# Fitting a minibinder to ribosomal protein S2

How does a small protein grip a surface where oily side chains lie among charged ones? Burying a leucine is generally favorable, but burying the aspartate next to it strips away water that a polar partner must replace. That was the problem posed by this site on ribosomal protein S2 from Histionidae, and the candidate was a helical minibinder of 94 residues.

The target sequence: MNNILKEKTSLAIMLRNGVHIGHHVNKWNSETGPYLLGQRGNIHIIDLEKTLFLLRKTLSFVSELSSRGGSILFISTMYDFSNIVEENAKKCGQPYVNRRWIGGLLTNFTHIKKKLRNPKGCSEKFIFSTQGIRNMERLPSAIFIVGVNNCRTALLEASKLNIPTIAIVDSNTSIQDITYPIPGNDDSILAVNLYCQLISNAILSGSYNSKY

The starting binder: ESEEEFRREFIDNMIDVAEEMIEELRRNPGRWNREEILDAIAILLQFKRYLGDPPRPDLSEFGEEAARLAERDPEAFLRLLERTLERVREARRR

A model of the two together, with the target as the first chain:
């Protein structure tokens, strides 16, 4: 298990990467109140104590899941995070969706899987949007979403199937149906890359320690 | 790890970060950029939460007052940081 989160350095890294910077108070979702410390200049400040506690819980779950051979689907439909999601998912050998989310990808997986195996007649958008799941033979054991407000369909599908969901929760995020919330900034490329690296490293750590 | 053990570890780490930050802020009083002030205020809010007895019930209002103090009277802001840190150290000892 990666213990980087126990060090003074990890706290400094989170501050430096702006993890504690939420959205303007006008965009606040009151469900996130327990994760907020206060505000400065009409921007909410996210409570890093809550972030670190919940992040440790999440990374422990991810490492354990990976050690049992479980898969984690990395998801972001936001353009700015497309490369970060792809690179970190590939680093740990996991599937990803970094383009638009295709409705029914999880809840209608049998149909999607058939189309992936026989792409004749599939649109270029479908083929491009599914590049990260081409080798996904079964439903993922969990999903990890960055930018959940832009992809609530993925969250709802996972919830219907009782697939655990990991999501970054900024001050403007509805926390419904999120199994493992990580309070933090979801607009900063630096913060998002940090979350993805931590999840990826936990997957790698769990895989390395697994038994065959 | 227990929640109690995590909380003790977190505050110990925050104390260390605060000590380093105060040293850096003292080198250039009144010449701090926006990010430095924001980080200092975030630490102040964490410490006020830990102490559990703020003079004001609204941490957001405290944060805004602290931000104004940092601009108007940097030495008073540093003294606020140092006093708050010392109160946290005392509370940490029980």
């Amino acid at each position: 298990m990666n213990n980087i989160l126990k060090e003074k350095t990890s706290l400094a890294i989170m501050l430096r990467n702006g993890v504690h910077i939420g959205h303007h108070v006008n965009k606040w979702n009151s469900e996130t109140g327990p994760y907020l410390l206060g505000q400065r200049g009409n921007i909410h400040i996210i409570d890093l104590e809550k972030t670190l506690f919940l992040l440790r819980k999440t990374l422990s779950f991810v490492s354990e899941l990976s050690s049992r051979g479980g898969s984690i689907l990395f998801i972001s439909t936001m353009y700015d995070f497309s490369n970060i999601v792809e690179e970190n998912a590939k680093k740990c050998g996991q599937p990803y969706v970094n383009r638009r989310w295709i409705g029914g990808l999880l809840t209608n997986f049998t149909h999607i899987k058939k189309k992936l195996r026989n792409p004749k007649g599939c649109s270029e958008k479908f083929i491009f949007s599914t590049q990260g799941i081409r080798n996904m033979e079964r439903l993922p054991s969990a999903i990890f979403i960055v930018g959940v407000n832009n992809c609530r369909t993925a969250l709802l599908e996972a919830s219907k199937l009782n697939i655990p969901t990991i999501a970054i929760v900024d001050s403007n995020t509805s926390i419904q149906d999120i199994t493992y919330p990580i309070p933090g900034n979801d607009d900063s490329i630096l913060a998002v890359n940090l979350y993805c690296q931590l999840i990826s490293n936990a997957i790698l750590s769990g895989s390395y320690n697994s038994k065959y | 790890e227990s929640e109690e053990e995590f909380r003790r570890e977190f505050i110990d780490n925050m104390i260390d970060v605060a000590e380093e930050m105060i040293e850096e802020l003292r080198r250039n009083p009144g010449r701090w950029n926006r990010e430095e002030i924001l980080d200092a205020i975030a630490i102040l809010l964490q410490f006020k939460r830990y102490l559990g007895d703020p003079p004001r019930p609204d941490l957001s209002e405290f944060g805004e007052e602290a931000a104004r103090l940092a601009e108007r009277d940097p030495e008073a802001f540093l003294r606020l940081l140092e006093r708050t840190l010392e109160r946290v150290r005392e509370a940490r000892r029980r």

Nothing here rests on binding measurements; every structure and outcome was predicted. In each round, a script made one substitution in the best design so far, and the variant was compared with that design.

## The first helix and the target's helical face

The opening round, F6G, scored below the starting design. In the binder's first helix, F6 had rested against the target's L52, F53 and R56. With glycine, the binder could not be placed reliably. Glycine removes the side chain and tends to loosen helices, and either effect could have mattered.

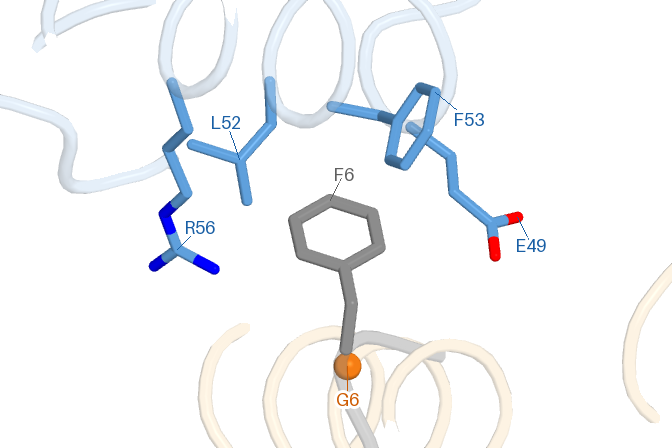
F6G beside target E49, L52, F53 and R56, with the old side chain in gray, the new residue in orange and the target in blue. Each close-up shows one of several predicted models, with close polar atoms joined by dashes; the text counts only contacts that most of the models share.

One helical turn along, F10R scored far below the start. The binder's F10 had nestled among target L11, L48, E49 and L52, and the arginine variant had no trustworthy pose. Even with a glutamate nearby, this leucine-rich patch was probably a poor home for a charge.

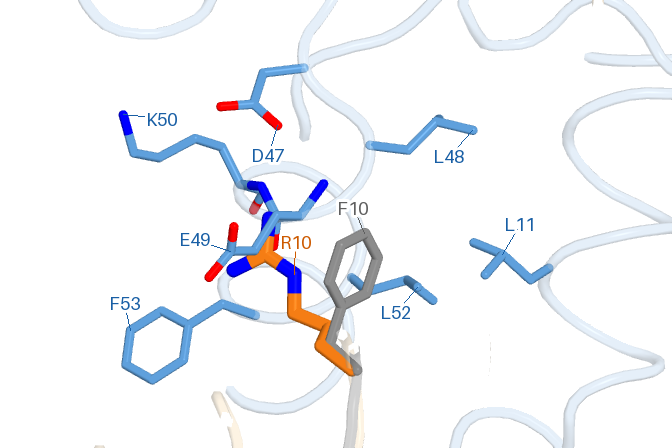
F10R laid onto the earlier design's pose, near target L11, L48, E49 and L52.

E3R scored about level with the start and was not kept. Glutamate and arginine both lay against target F53, although binder R49 lost its contact with target L37. The sign of the charge seemed to matter little at this end of the helix.

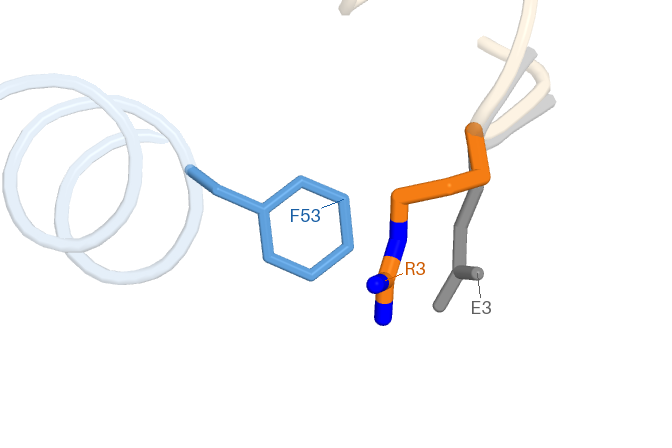
E3R beside target F53.

Next came F6E, which scored below the start. Glutamate still reached target F53 but gave up L52 and R56. Elsewhere, binder E3 came away from target F53, and binder E9 lost its salt bridge to target R56. The ring may therefore have helped to seat its neighbors as well as covering nonpolar surface.

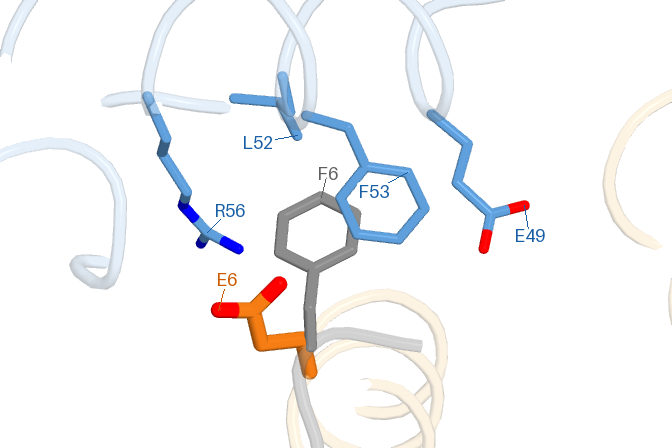
F6E with target E49, L52, F53 and R56.

## The third helix and the amino terminus

A67W made little difference to the score. In the binder's third helix, tryptophan leaned on target R40 as alanine had, while binder I41 lost its contact with that arginine. The added bulk may simply have traded one contact for another.

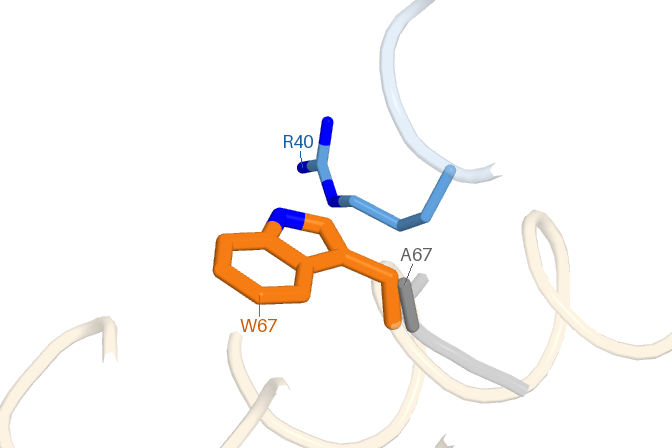
A67W beside target R40.

E1M scored on a par with the start. The binder's terminal glutamate had formed salt bridges with target K6 and R56, whereas methionine only grazed R56. Ion pairs at a mobile, water-exposed chain end are often worth little, which would fit this result.

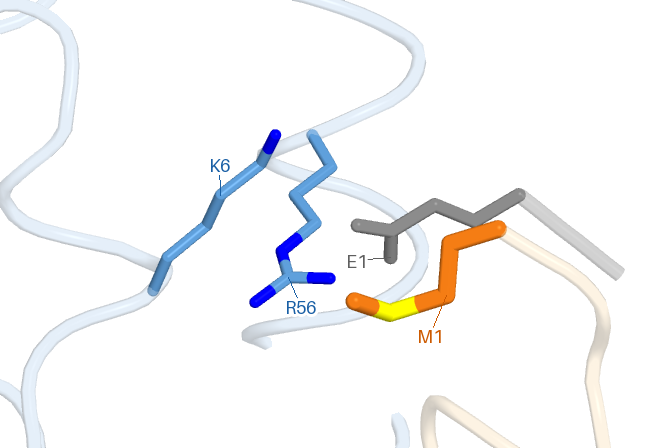
E1M with target K6 and R56.

With S60Q, the score stayed about where it was. The third-helix serine had touched target Q39 and hydrogen-bonded to its backbone; glutamine kept the contact without the bond. Binder E71 gained a salt bridge to target R40 while binder R49 left target L37, so gains and losses may have balanced.

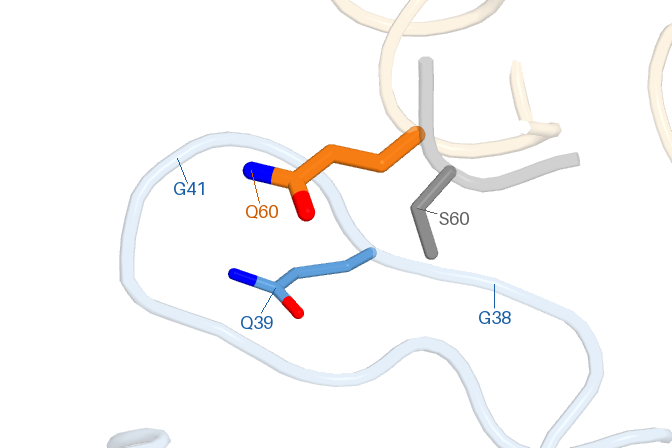
S60Q near target G38, Q39 and G41.

E1V roughly matched the starting score. Valine made no lasting contact with the target, reinforcing the inference that the terminal salt bridges to target K6 and R56 were dispensable. The starting binder remained the best design so far.

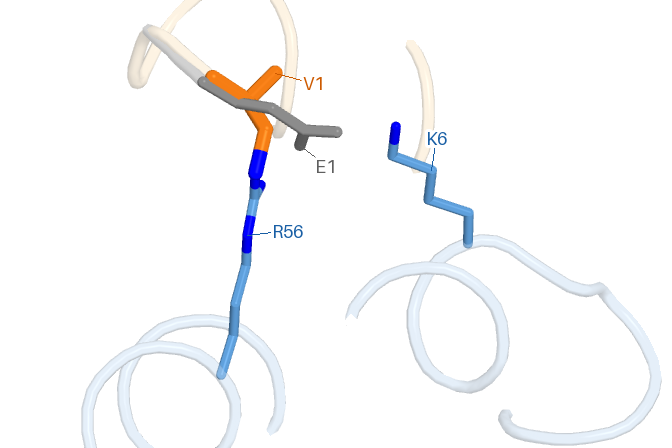
E1V with target K6 and R56.

## The surface around target L52

F10L scored far below the start. Phenylalanine had spanned target L11, L48, E49 and L52, and with leucine no dependable pose emerged. Since both a charged and a nonpolar replacement had fared badly, greasiness alone seemed insufficient here. The ring's size and flat shape probably counted.

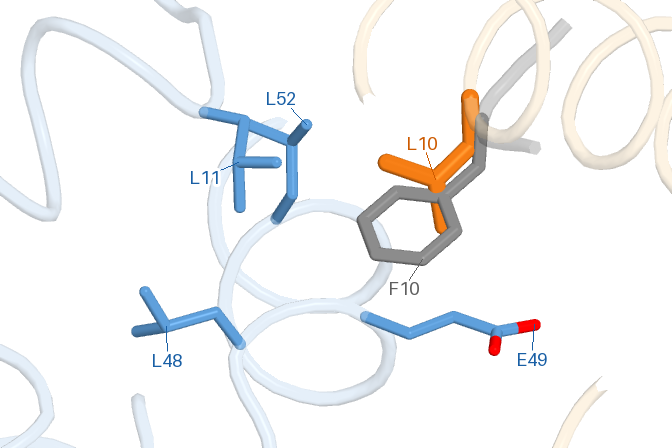
F10L among target L11, L48, E49 and L52.

F6N came in far below the starting design. The ring had covered target L52, F53 and R56, while the asparagine variant's placement was uncertain. Every replacement at binder position 6 had removed a large nonpolar surface, the likely common cost. The contacts did not explain why asparagine cost more than glycine or glutamate.

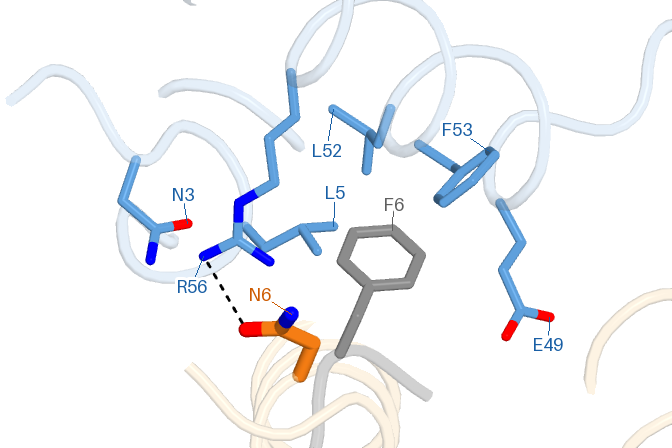
F6N near target E49, L52, F53 and R56.

## The target's strands and neighboring charges

G63R scored below the start. In the binder's third helix, glycine had only brushed target Q39. Arginine reached target I45 and hydrogen-bonded to the backbone of target I43, but binder I41 and E64 no longer lay against target R40, nor binder S60 against target Q39. The long side chain may have won its contacts by crowding out existing ones.

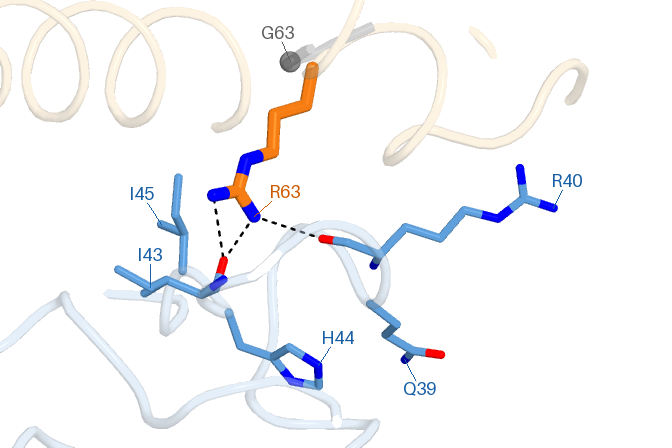
G63R with target Q39, R40, I43 and I45.

R49K scored above the start and became the best design so far. On the binder's second helix, arginine had rested on target L37 and paired with target D47, but it also sat close to the like charge of target K50. Lysine preserved the L37 and D47 contacts, added a salt bridge to target E49 and avoided the close approach to K50. Its more compact charged group probably fitted this mixed cluster better.

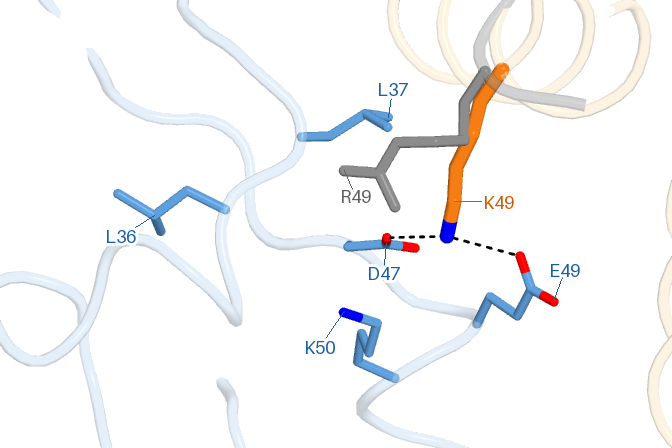
R49K among target L37, D47, E49 and K50.

D16E, made on the design carrying R49K, scored about the same and was set aside. Both acids lay against target K8 from the binder's first helix, so the extra methylene apparently offered nothing new.

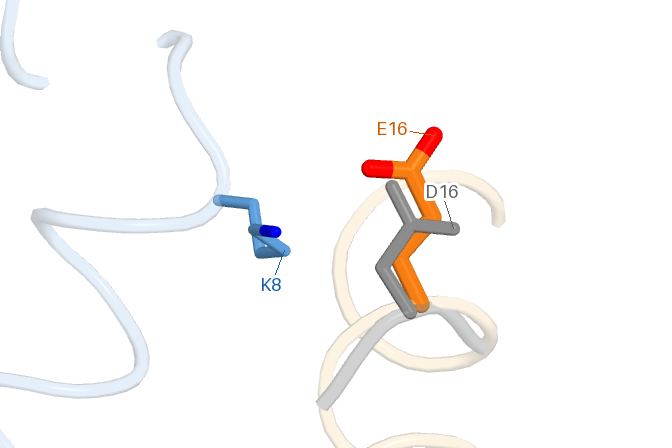
D16E beside target K8.

The K49Q variant scored below the best design so far, and lysine stayed. Glutamine still touched target L37, but a hydrogen bond to target D47 replaced the salt bridges to D47 and E49. Taken together, arginine, lysine and glutamine suggested that both the positive charge and its placement mattered.

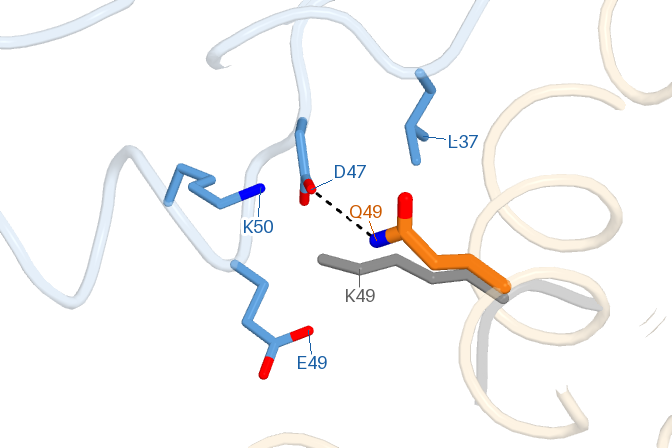
K49Q with target L37, D47, E49 and K50.

## Around target H20 and E49

E35R scored above the best design so far and was carried forward alongside R49K. The glutamate, in the binder's second helix, had had no stable partner on the target. Arginine lay against target I21 and hydrogen-bonded to the backbone of target L15 and R16, where a helix gives way to a loop. Carbonyl oxygens at the end of a helix often lack partners, which plausibly suited a long, positively charged hydrogen-bond donor.

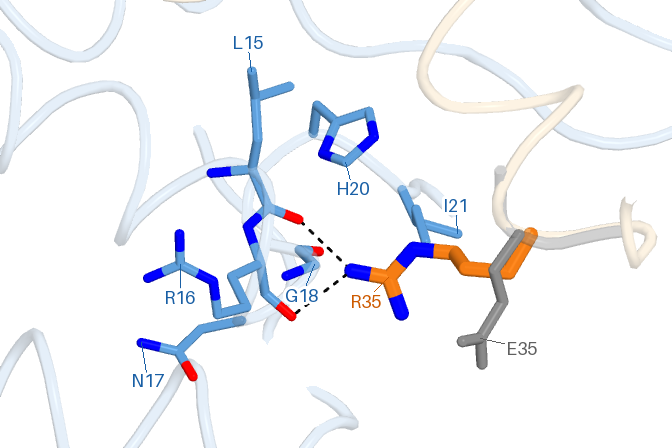
E35R near target L15, R16, H20 and I21.

R7H scored roughly even with that design and was not adopted. By this stage, R7 in the binder's first helix only skimmed target E49, whereas histidine settled against it and formed a hydrogen bond. The contacts did not reveal why this closer fit brought no benefit.

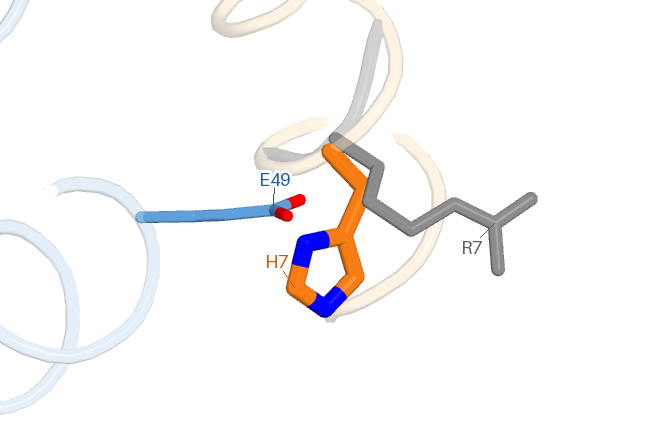
R7H beside target E49.

A42H left the score essentially unchanged, so alanine stayed. From the binder's second helix, alanine had scarcely reached target H20, L37 and I45. Histidine pressed against these and also target L15 and L48, while binder D39 gained a contact with L15. However, binder F6 parted from target R56, binder D16 from target K8, and binder N13 lost its hydrogen bond to the backbone of target K6. Filling space under one helix may have loosened the other.

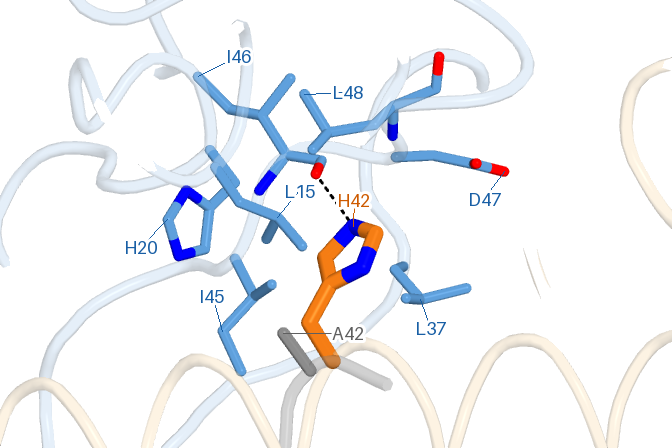
A42H among target L15, H20, L37, I45 and L48.

## The whole interface

The best design overall was E35R/R49K, which scored far above the start and had a confidently predicted interface.

Its sequence: ESEEEFRREFIDNMIDVAEEMIEELRRNPGRWNRREILDAIAILLQFKKYLGDPPRPDLSEFGEEAARLAERDPEAFLRLLERTLERVREARRR

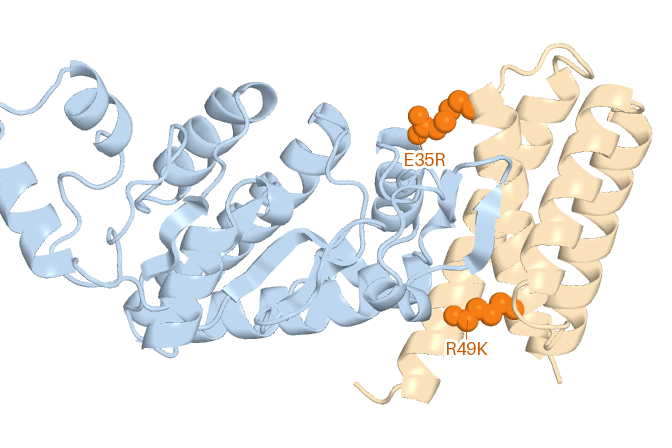
The final complex, with the target in pale blue, the binder in pale orange and the E35R/R49K side chains as orange spheres.

So what did this target want from a binder? On the first helix, the predictions favored phenylalanine at positions 6 and 10, covering the target's L11, L48, L52 and F53. Small or polar residues at position 6 were disfavored, and even leucine could not stand in at position 10, though other aromatics went untested.

On the second helix, the predictions favored well-placed positive charges: lysine at binder position 49 to meet target D47 and E49 while staying clear of K50, and arginine at binder position 35 to reach the backbone of target L15 and R16. Binder D39 and Q46 supplied modelled hydrogen bonds to target H20 and D47, respectively, but no round tested their worth.

Binder positions 1, 3, 7, 16, 42, 60 and 67 tolerated the substitutions tried without clear gain. The predictions argued against giving up either phenylalanine, neutralizing position 49, or putting a long arginine in place of the glycine at position 63. They also suggested judging every new contact alongside whatever the rest of the interface lost to make room for it.